Student: A histidine sits between a hydrophobic patch and an acidic stretch on our target, the DNA starvation/stationary phase protection protein from Campylobacter.

The target sequence is: MDAVVKQLNKIQAEAHAFYVAFHDYHWNVKGMQFYSIHEYTEHAYDDMGDLFDDMAERALTIGGKPLISIDEIVKAGKDAPVEAKGDYTADAVLVNMQKAYEHLKAEFIKLEEVAEKACDQTTVAMAQEGYAKLEKSLWMLRQVLSK

The starting minibinder, 76 residues long, is: SELAKELEKIVMDAMLAENAVEDKYEPQIEQAKRSGDTKLAAKLYAEMKGIIGQMEADFRPIVADYRARKAAEAAQ

Predicted starting complex, target first:
Amino acid sequence: MDAVVKQLNKIQAEAHAFYVAFHDYHWNVKGMQFYSIHEYTEHAYDDMGDLFDDMAERALTIGGKPLISIDEIVKAGKDAPVEAKGDYTADAVLVNMQKAYEHLKAEFIKLEEVAEKACDQTTVAMAQEGYAKLEKSLWMLRQVLSK
Amino acid sequence: SELAKELEKIVMDAMLAENAVEDKYEPQIEQAKRSGDTKLAAKLYAEMKGIIGQMEADFRPIVADYRARKAAEAAQ
């Protein structure tokens, strides 16, 4: 239970870090593919907002507490691979999205591991769905970034 | 390089199209859950996943064709 809540809190915090980073990519991408990347990152940061809420609500549901302090959220999310350059090509954004999703996939696998040990099968299912979706997104990103 | 640019566009368009299907279905799924209609939520979810699955099945041979053509171009 405690290990599950700790991992839920970490993913909640990293979703916040990615929410901010994906907005930077959304605002600051340049080039011929601006509109496509602008739209892609908008969907992506909405997903991070949903993830932030989903992780917080699951923590509450299993008797834990979400992170509600900005300072604690920033601290707990510090492992998220984010960039704050304020100026990107389309390819740079997509590479950064790939790094973010690889990291988040690993975090969901860790959530599955701790939830399985706690016999929390609902959280196991949530983690499995999370990283399965990311596996599909990563396959698409590998295709779009192929030389 | 032209084949690489064509592939990038096709994949980007596919990524956006899949996102659009999610954007259409996810609010309806959330509304069904809030209303307690778990059968409708499951049905909508399955429908969404089926549409995306078919889009990916249609898309995969197109990507494979472009990669084969790119490989042939590089061998010249």
């Amino acid at each position: 239970m405690d290990a599950v809540v700790k991992q839920l809190n970490k993913i909640q915090a990293e979703a916040h870090a990615f929410y901010v980073a994906f907005h930077d990519y959304h605002w600051n991408v340049k080039g011929m593919q601006f509109y496509s990347i602008h739209e892609y990152t908008e969907h992506a940061y909405d997903d991070m907002g949903d993830l932030f809420d989903d992780m917080a609500e699951r923590a509450l549901t299993i008797g834990g507490k979400p992170l509600i302090s900005i300072d604690e959220i920033v601290k707990a999310g510090k492992d998220a691979p984010v960039e704050a350059k304020g100026d990107y090509t389309a390819d740079a954004v997509l590479v950064n999205m790939q790094k973010a999703y690889e990291h988040l996939k690993a975090e969901f696998i860790k959530l599955e591991e701790v939830a399985e040990k706690a016999c929390d099968q609902t959280t196991v299912a949530m983690a499995q769905e999370g990283y399965a979706k990311l596996e599909k997104s990563l396959w698409m990103l590998r295709q779009v970034l192929s030389k | 390089s032209e084949l690489a640019k064509e592939l990038e566009k096709i994949v980007m368009d596919a990524m956006l199209a899949e996102n659009a299907v999610e954007d259409k279905y996810e609010p309806q799924i959330e509304q069904a859950k809030r209303s307690g209609d778990t059968k409708l939520a499951a049905k909508l979810y399955a429908e969404m996943k089926g549409i995306i699955g078919q889009m990916e099945a249609d898309f995969r041979p197109i990507v494979a064709d472009y990669r084969a053509r790119k490989a042939a171009e590089a061998a010249q």

How do they meet?

Tutor: All the structures and binding effects we discuss are computed, not measured. The binder's first helix lays Val11, Met12, Met15 and Leu16 on the patch around target Tyr40, Met140 and Val144, while its Asn19, Glu22 and Asp23 hydrogen-bond to that histidine, target His43. The second helix reaches target Trp139 and Gln143. We compare each variant with the best design so far, the incumbent.

Student: Is the variant with p.Glu18Asp and p.Tyr45Arg better, worse or a tie?

Tutor: A predicted tie, so the start remains the incumbent. Shortening binder residue 18 leaves it just grazing target Met140, and arginine on the second helix gives up tyrosine's hydrogen bond to target Glu129. Neither original contact seems decisive.

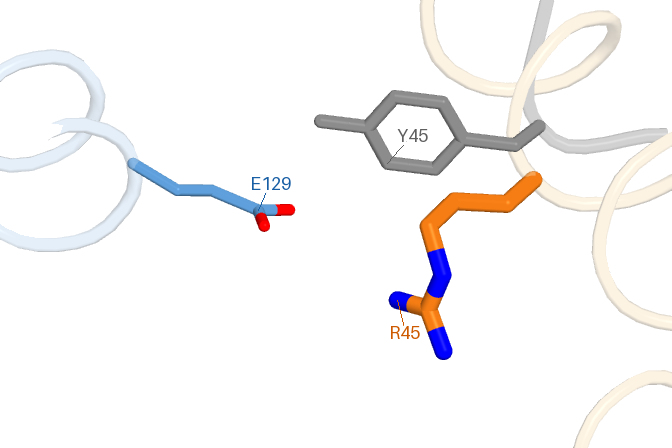
The p.Tyr45Arg mutation near target Glu129, with the old side chain gray, the new one orange and target residues blue. These views use one predicted model apiece and draw its polar contacts as dashes; the text goes by what most predictions agree on, which may be fewer bonds.

Student: Imagine the incumbent with only p.Val11Tyr and p.Lys70Gln. How would its affinity compare?

Tutor: Predicted affinity is lower. Binder Tyr11 keeps valine's contacts with target Gln143 and Val144 but loses target Met140, while binder Gln70 drops the hydrogen bond to the backbone of target Lys147. Binder Phe59 also leaves target Trp139 and Met140. The tyrosine may be too bulky, though either mutation could be responsible.

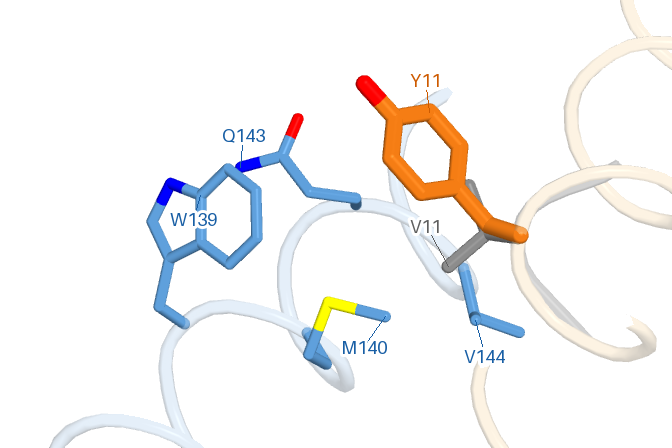
The p.Val11Tyr mutation beside target Trp139, Met140, Gln143 and Val144.

Student: After p.Met12Tyr and p.Lys70Thr, does the binder attach better?

Tutor: No, it is predicted to attach far less well. In the incumbent, Met12 nestles against target Ser36, Tyr40 and Val144, and binder Lys70 reaches the target's last residue. The variant cannot be placed reliably, so its contacts are unknown. A rigid ring might fit poorly where flexible methionine sits, but that is conjecture.

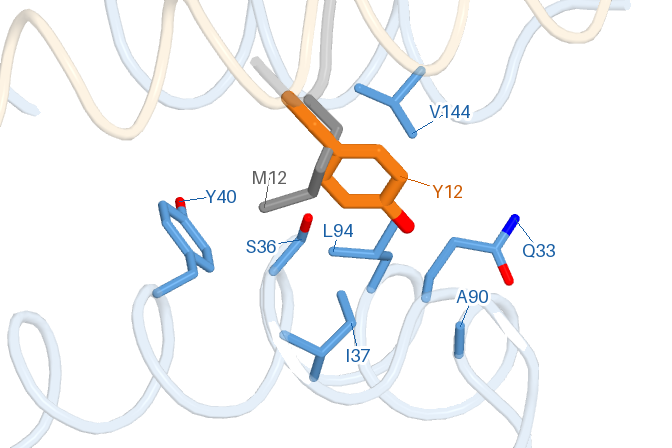
The p.Met12Tyr mutation among target residues including Ser36, Ile37, Tyr40 and Val144.

Student: How does p.Arg67Glu stack up against the incumbent?

Tutor: Roughly level in predicted binding. This second-helix position loses its hydrogen bond to target Gln143, while binder Lys70 gains one to target Ser146, perhaps compensating.

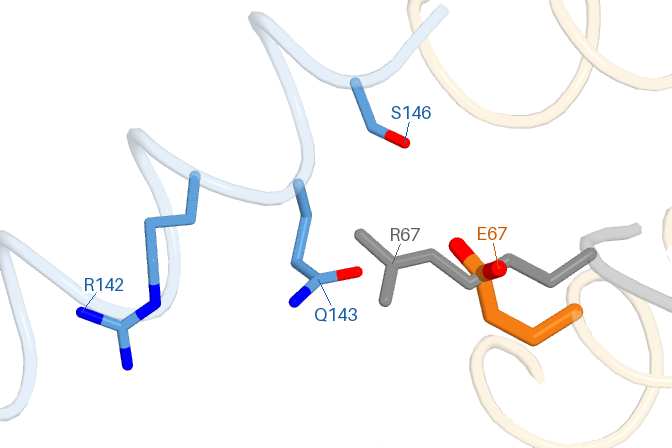
The p.Arg67Glu mutation near target Arg142, Gln143 and Ser146.

Student: How would you tag p.Tyr45Arg alone: better, worse or tie?

Tutor: A computed tie. The hydrogen bond to target Glu129 disappears, and binder Lys49 forms a salt bridge with that glutamate instead. The tyrosine appears replaceable, but the incumbent stays.

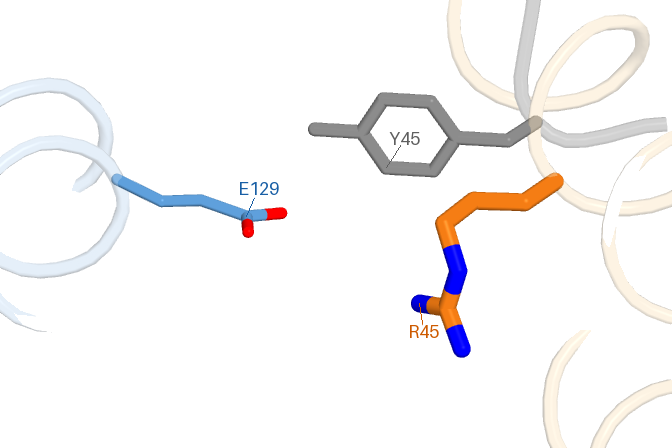
The lone p.Tyr45Arg mutation with target Glu129.

Student: Suppose the only differences are p.Glu8Asp and p.Asp23Asn. What happens to affinity?

Tutor: It is predicted to be comparable, though the binder sits differently. Binder residue 8 moves from near the like charge of target Asp91 to a hydrogen bond with target His43. Binder residue 23 leaves that histidine for target Ser146 and Lys147. This tie therefore says little about either mutation in the original arrangement, and neither is kept.

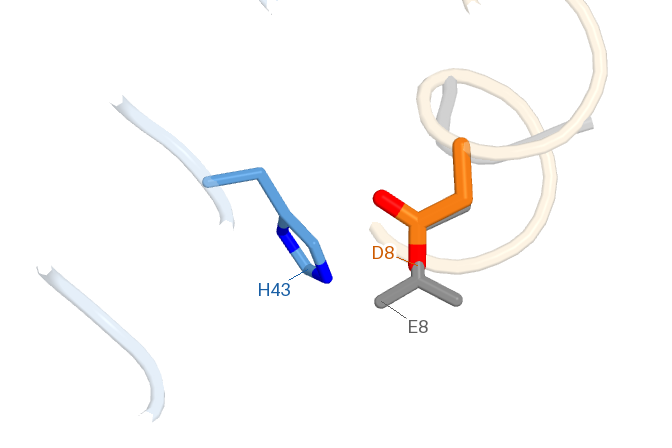
The p.Glu8Asp mutation by target His43, with the old binder laid onto the new pose.

Student: Does the binder attach better after p.Ala20Arg?

Tutor: Yes, it is predicted to attach better, and this variant becomes the incumbent. Alanine at this first-helix position has no lasting contact, whereas arginine is long enough to form a salt bridge with target Glu39. That added charge pair probably explains the gain.

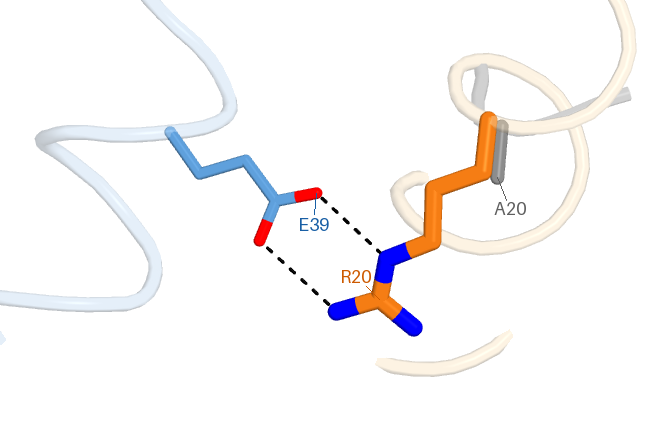
The p.Ala20Arg mutation beside target Glu39.

Student: Where does p.Glu18Asp with p.Asn19Tyr stand against this new incumbent?

Tutor: Far behind in predicted binding. Either acid at binder position 18 pairs with target Lys136. Binder Tyr19 touches target Tyr40, His43 and Asp47, but hydrogen-bonds to the aspartate instead of the histidine, and binder Glu22 loses the histidine too. The large ring plausibly disrupts this polar cluster, although it is not tested alone.

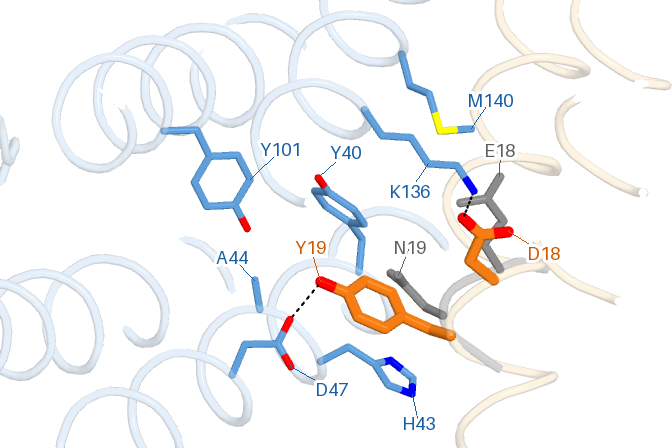
The p.Asn19Tyr and p.Glu18Asp mutations among target residues including Tyr40, His43, Asp47 and Lys136.

Student: Better, worse or tie for p.Ala4Asp with p.Glu22Lys?

Tutor: Far worse, by prediction. Binder residue 4 has no stable contact either way. Binder Lys22 still rests on target His43, but lacks glutamate's hydrogen bond to it and its salt bridge with target Lys133. That makes the charge reversal the likelier cause, even though it removes a repulsion from target Asp47.

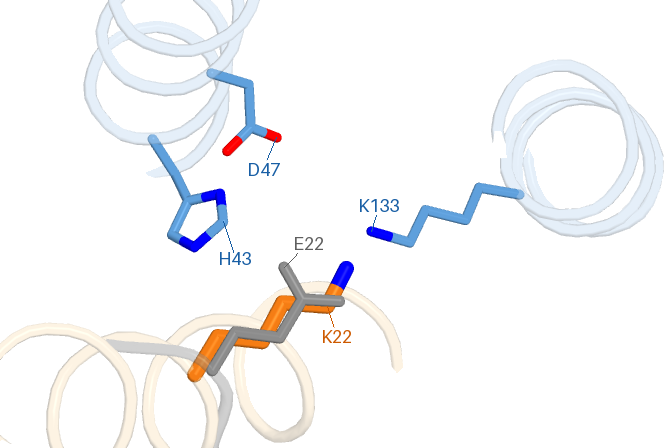
The p.Glu22Lys mutation with target His43, Asp47 and Lys133.

Student: Picture the incumbent with p.Met15Thr and p.Asp23Leu. How does affinity compare?

Tutor: Expected affinity is far lower, and no dependable arrangement emerges. In the incumbent, Met15 lies against target Tyr40, Met140, Leu141 and Val144. Threonine is probably too short to fill that space, and leucine cannot reproduce aspartate's hydrogen bond to target His43. Either loss could matter.

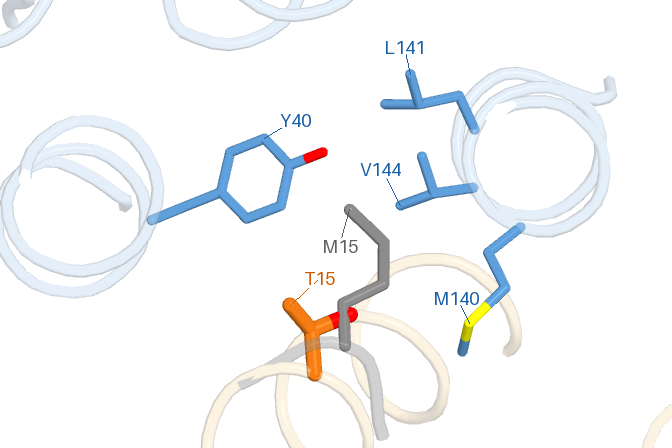
The p.Met15Thr mutation near target Tyr40, Met140, Leu141 and Val144, with the variant laid onto the earlier design's pose.

Student: With p.Glu8Ser and p.Glu30Lys, does it attach better than before?

Tutor: Yes, modelled attachment improves, and both mutations join the incumbent. Binder Ser8 trades a hydrogen bond to target Gln33 for one to the backbone of target Val144, and removes a negative charge near target Asp91. Binder Lys30 pairs with target Asp50, where glutamate had no regular partner. Both seem suited to their acidic neighbours, so neither gets sole credit.

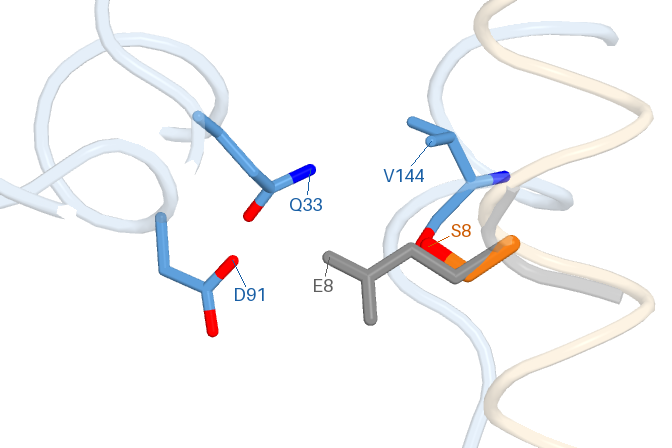
The p.Glu8Ser mutation with target Gln33, Asp91 and Val144.

Student: How does p.Asp23Glu stack up?

Tutor: Far behind the incumbent in computed binding. The binder adopts another pose, with its residue 23 touching target Lys147 instead of hydrogen-bonding to target His43. The charge is unchanged, which suggests that one extra methylene spoils the geometry at the histidine.

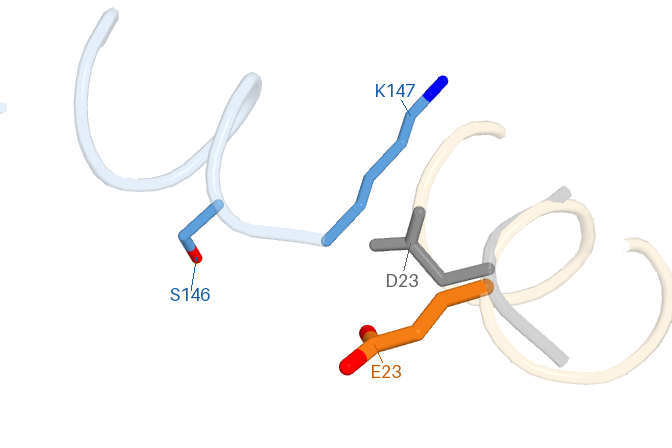
The p.Asp23Glu mutation near target Ser146 and Lys147, with the old binder laid onto the new pose.

Student: Which tag fits p.Asn19Arg: better, worse or tie?

Tutor: Worse, by a large predicted margin. Arginine gains a salt bridge with target Asp47, but loses the hydrogen bond to target His43 and approaches the positive target Lys133. Binder Glu22 again loses the histidine. As with tyrosine here, a bigger side chain seems to cost more than its new contacts repay.

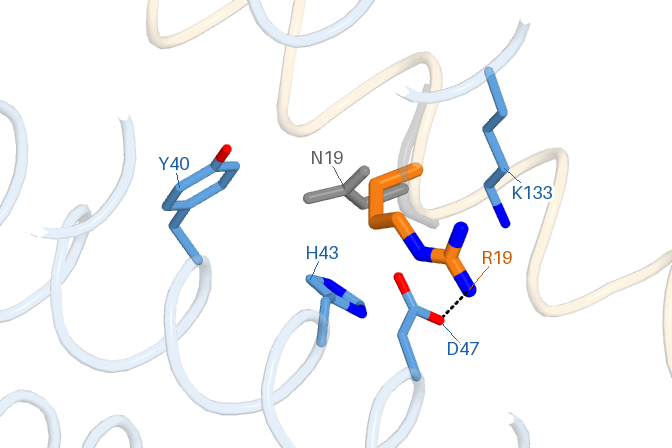
The p.Asn19Arg mutation among target Tyr40, His43, Asp47 and Lys133.

Student: Imagine a version differing only by p.Ser8Gly and p.Lys30Arg. How would its affinity compare?

Tutor: Roughly unchanged in the prediction, so the incumbent holds. Glycine loses serine's hydrogen bond to target Val144, while arginine keeps the bridge to target Asp50 and adds one to target Asp54. The effects may cancel, or both may be small.

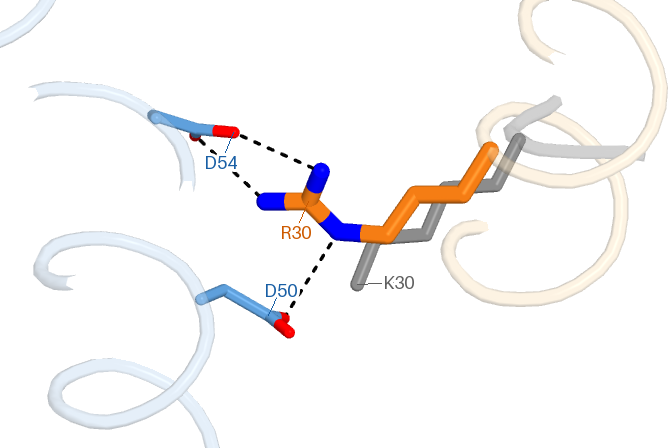
The p.Lys30Arg mutation beside target Asp50 and Asp54.

Student: Does p.Arg20Val make the binder attach better?

Tutor: No, it is expected to attach less well. Valine, like the original alanine, is short and uncharged, and the salt bridge with target Glu39 vanishes. Contacts gained elsewhere apparently fail to compensate, which supports the value of that bridge.

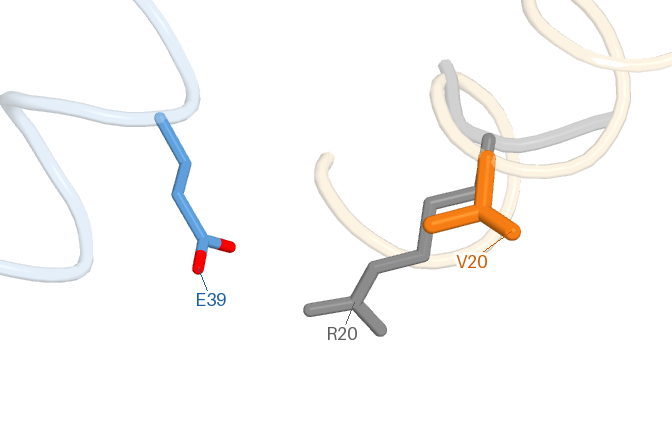
The p.Arg20Val mutation near target Glu39.

Student: How does p.Glu26Lys with p.Phe59Leu fare against the incumbent?

Tutor: Ahead in predicted binding, so both are carried forward. Binder Glu26 faces like charges at target Asp47 and Asp50, whereas lysine pairs with the former, despite lying near target Lys133. On the second helix, leucine keeps target Trp139 but loses target Met140. Binder Met12 and Val63 also pick up target Ile37 and Gln143, respectively. Turning repulsion into attraction is a plausible explanation, but no variant separates the mutations.

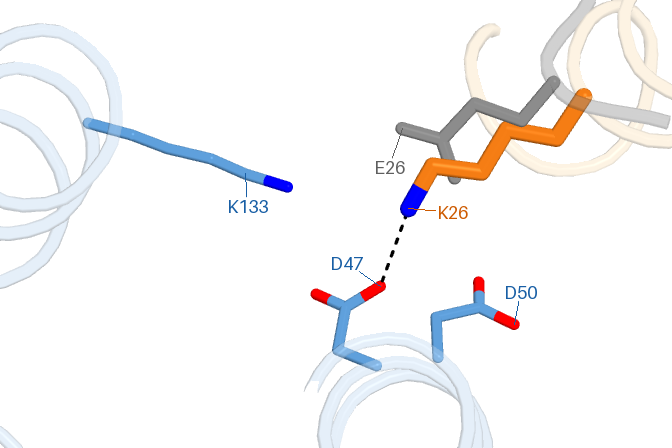
The p.Glu26Lys mutation with target Asp47, Asp50 and Lys133.

Student: Is p.Leu16Lys with p.Glu22Gln better, worse or a tie?

Tutor: Far worse in the prediction. Binder Leu16 covers target Ser36, Glu39 and Tyr40, while lysine keeps only the serine, adding a hydrogen bond. Binder Gln22 loses target His43 and the salt bridge with target Lys133. Binder Met12 and Met15 shed some packing too, so both hydrophobic and polar losses may contribute.

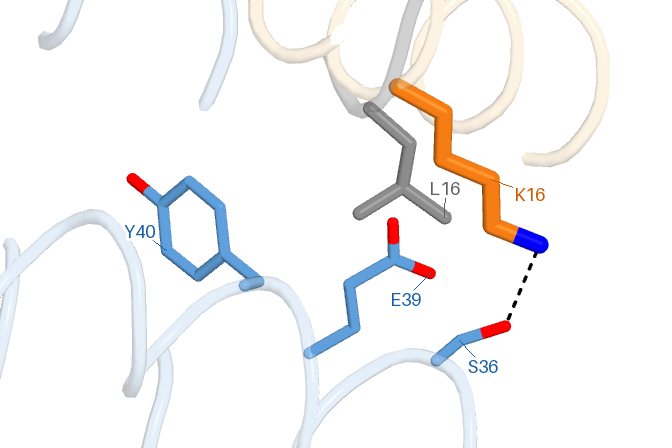
The p.Leu16Lys mutation beside target Ser36, Glu39 and Tyr40.

Student: Which design is best overall?

Tutor: The one carrying p.Glu8Ser, p.Ala20Arg, p.Glu26Lys, p.Glu30Lys and p.Phe59Leu. It is predicted to bind far better than the start, with a confidently modelled interface.

Its sequence is: SELAKELSKIVMDAMLAENRVEDKYKPQIKQAKRSGDTKLAAKLYAEMKGIIGQMEADLRPIVADYRARKAAEAAQ

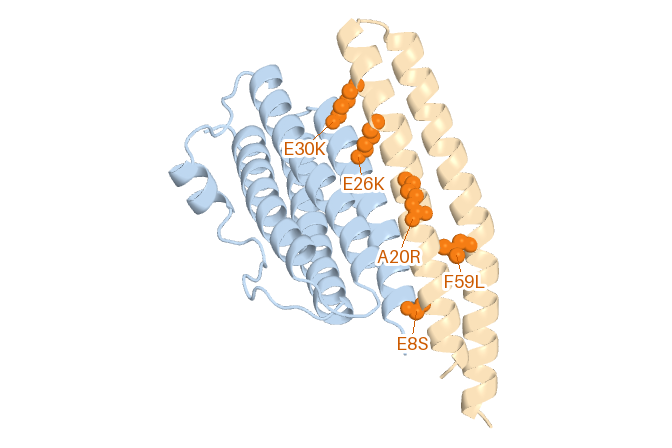
The whole final complex, with the target pale blue, the binder pale orange and side chains that differ from the start as orange spheres.

Student: So what does this target want from a binder?

Tutor: The predictions favor a closely fitted polar cluster, binder Asn19, Glu22 and Asp23, around target His43. Beside it, they favor keeping hydrophobic binder Val11, Met12, Met15 and Leu16 on the patch around target Tyr40, Met140 and Val144, although that evidence comes from paired mutations. Positive side chains at binder positions 20, 26 and 30 suit target Glu39, Asp47 and Asp50, with the clearest support for position 20. A small neutral residue appears to suit binder position 8, leucine suffices at 59, and positions 45 and 67 tolerate change.

The predictions argue against lengthening binder residues 19 or 23, even when the charge is preserved. More tentatively, they warn against removing the acid at 22, placing bulky rings at 11 or 12, or putting polar side chains at 15 or 16.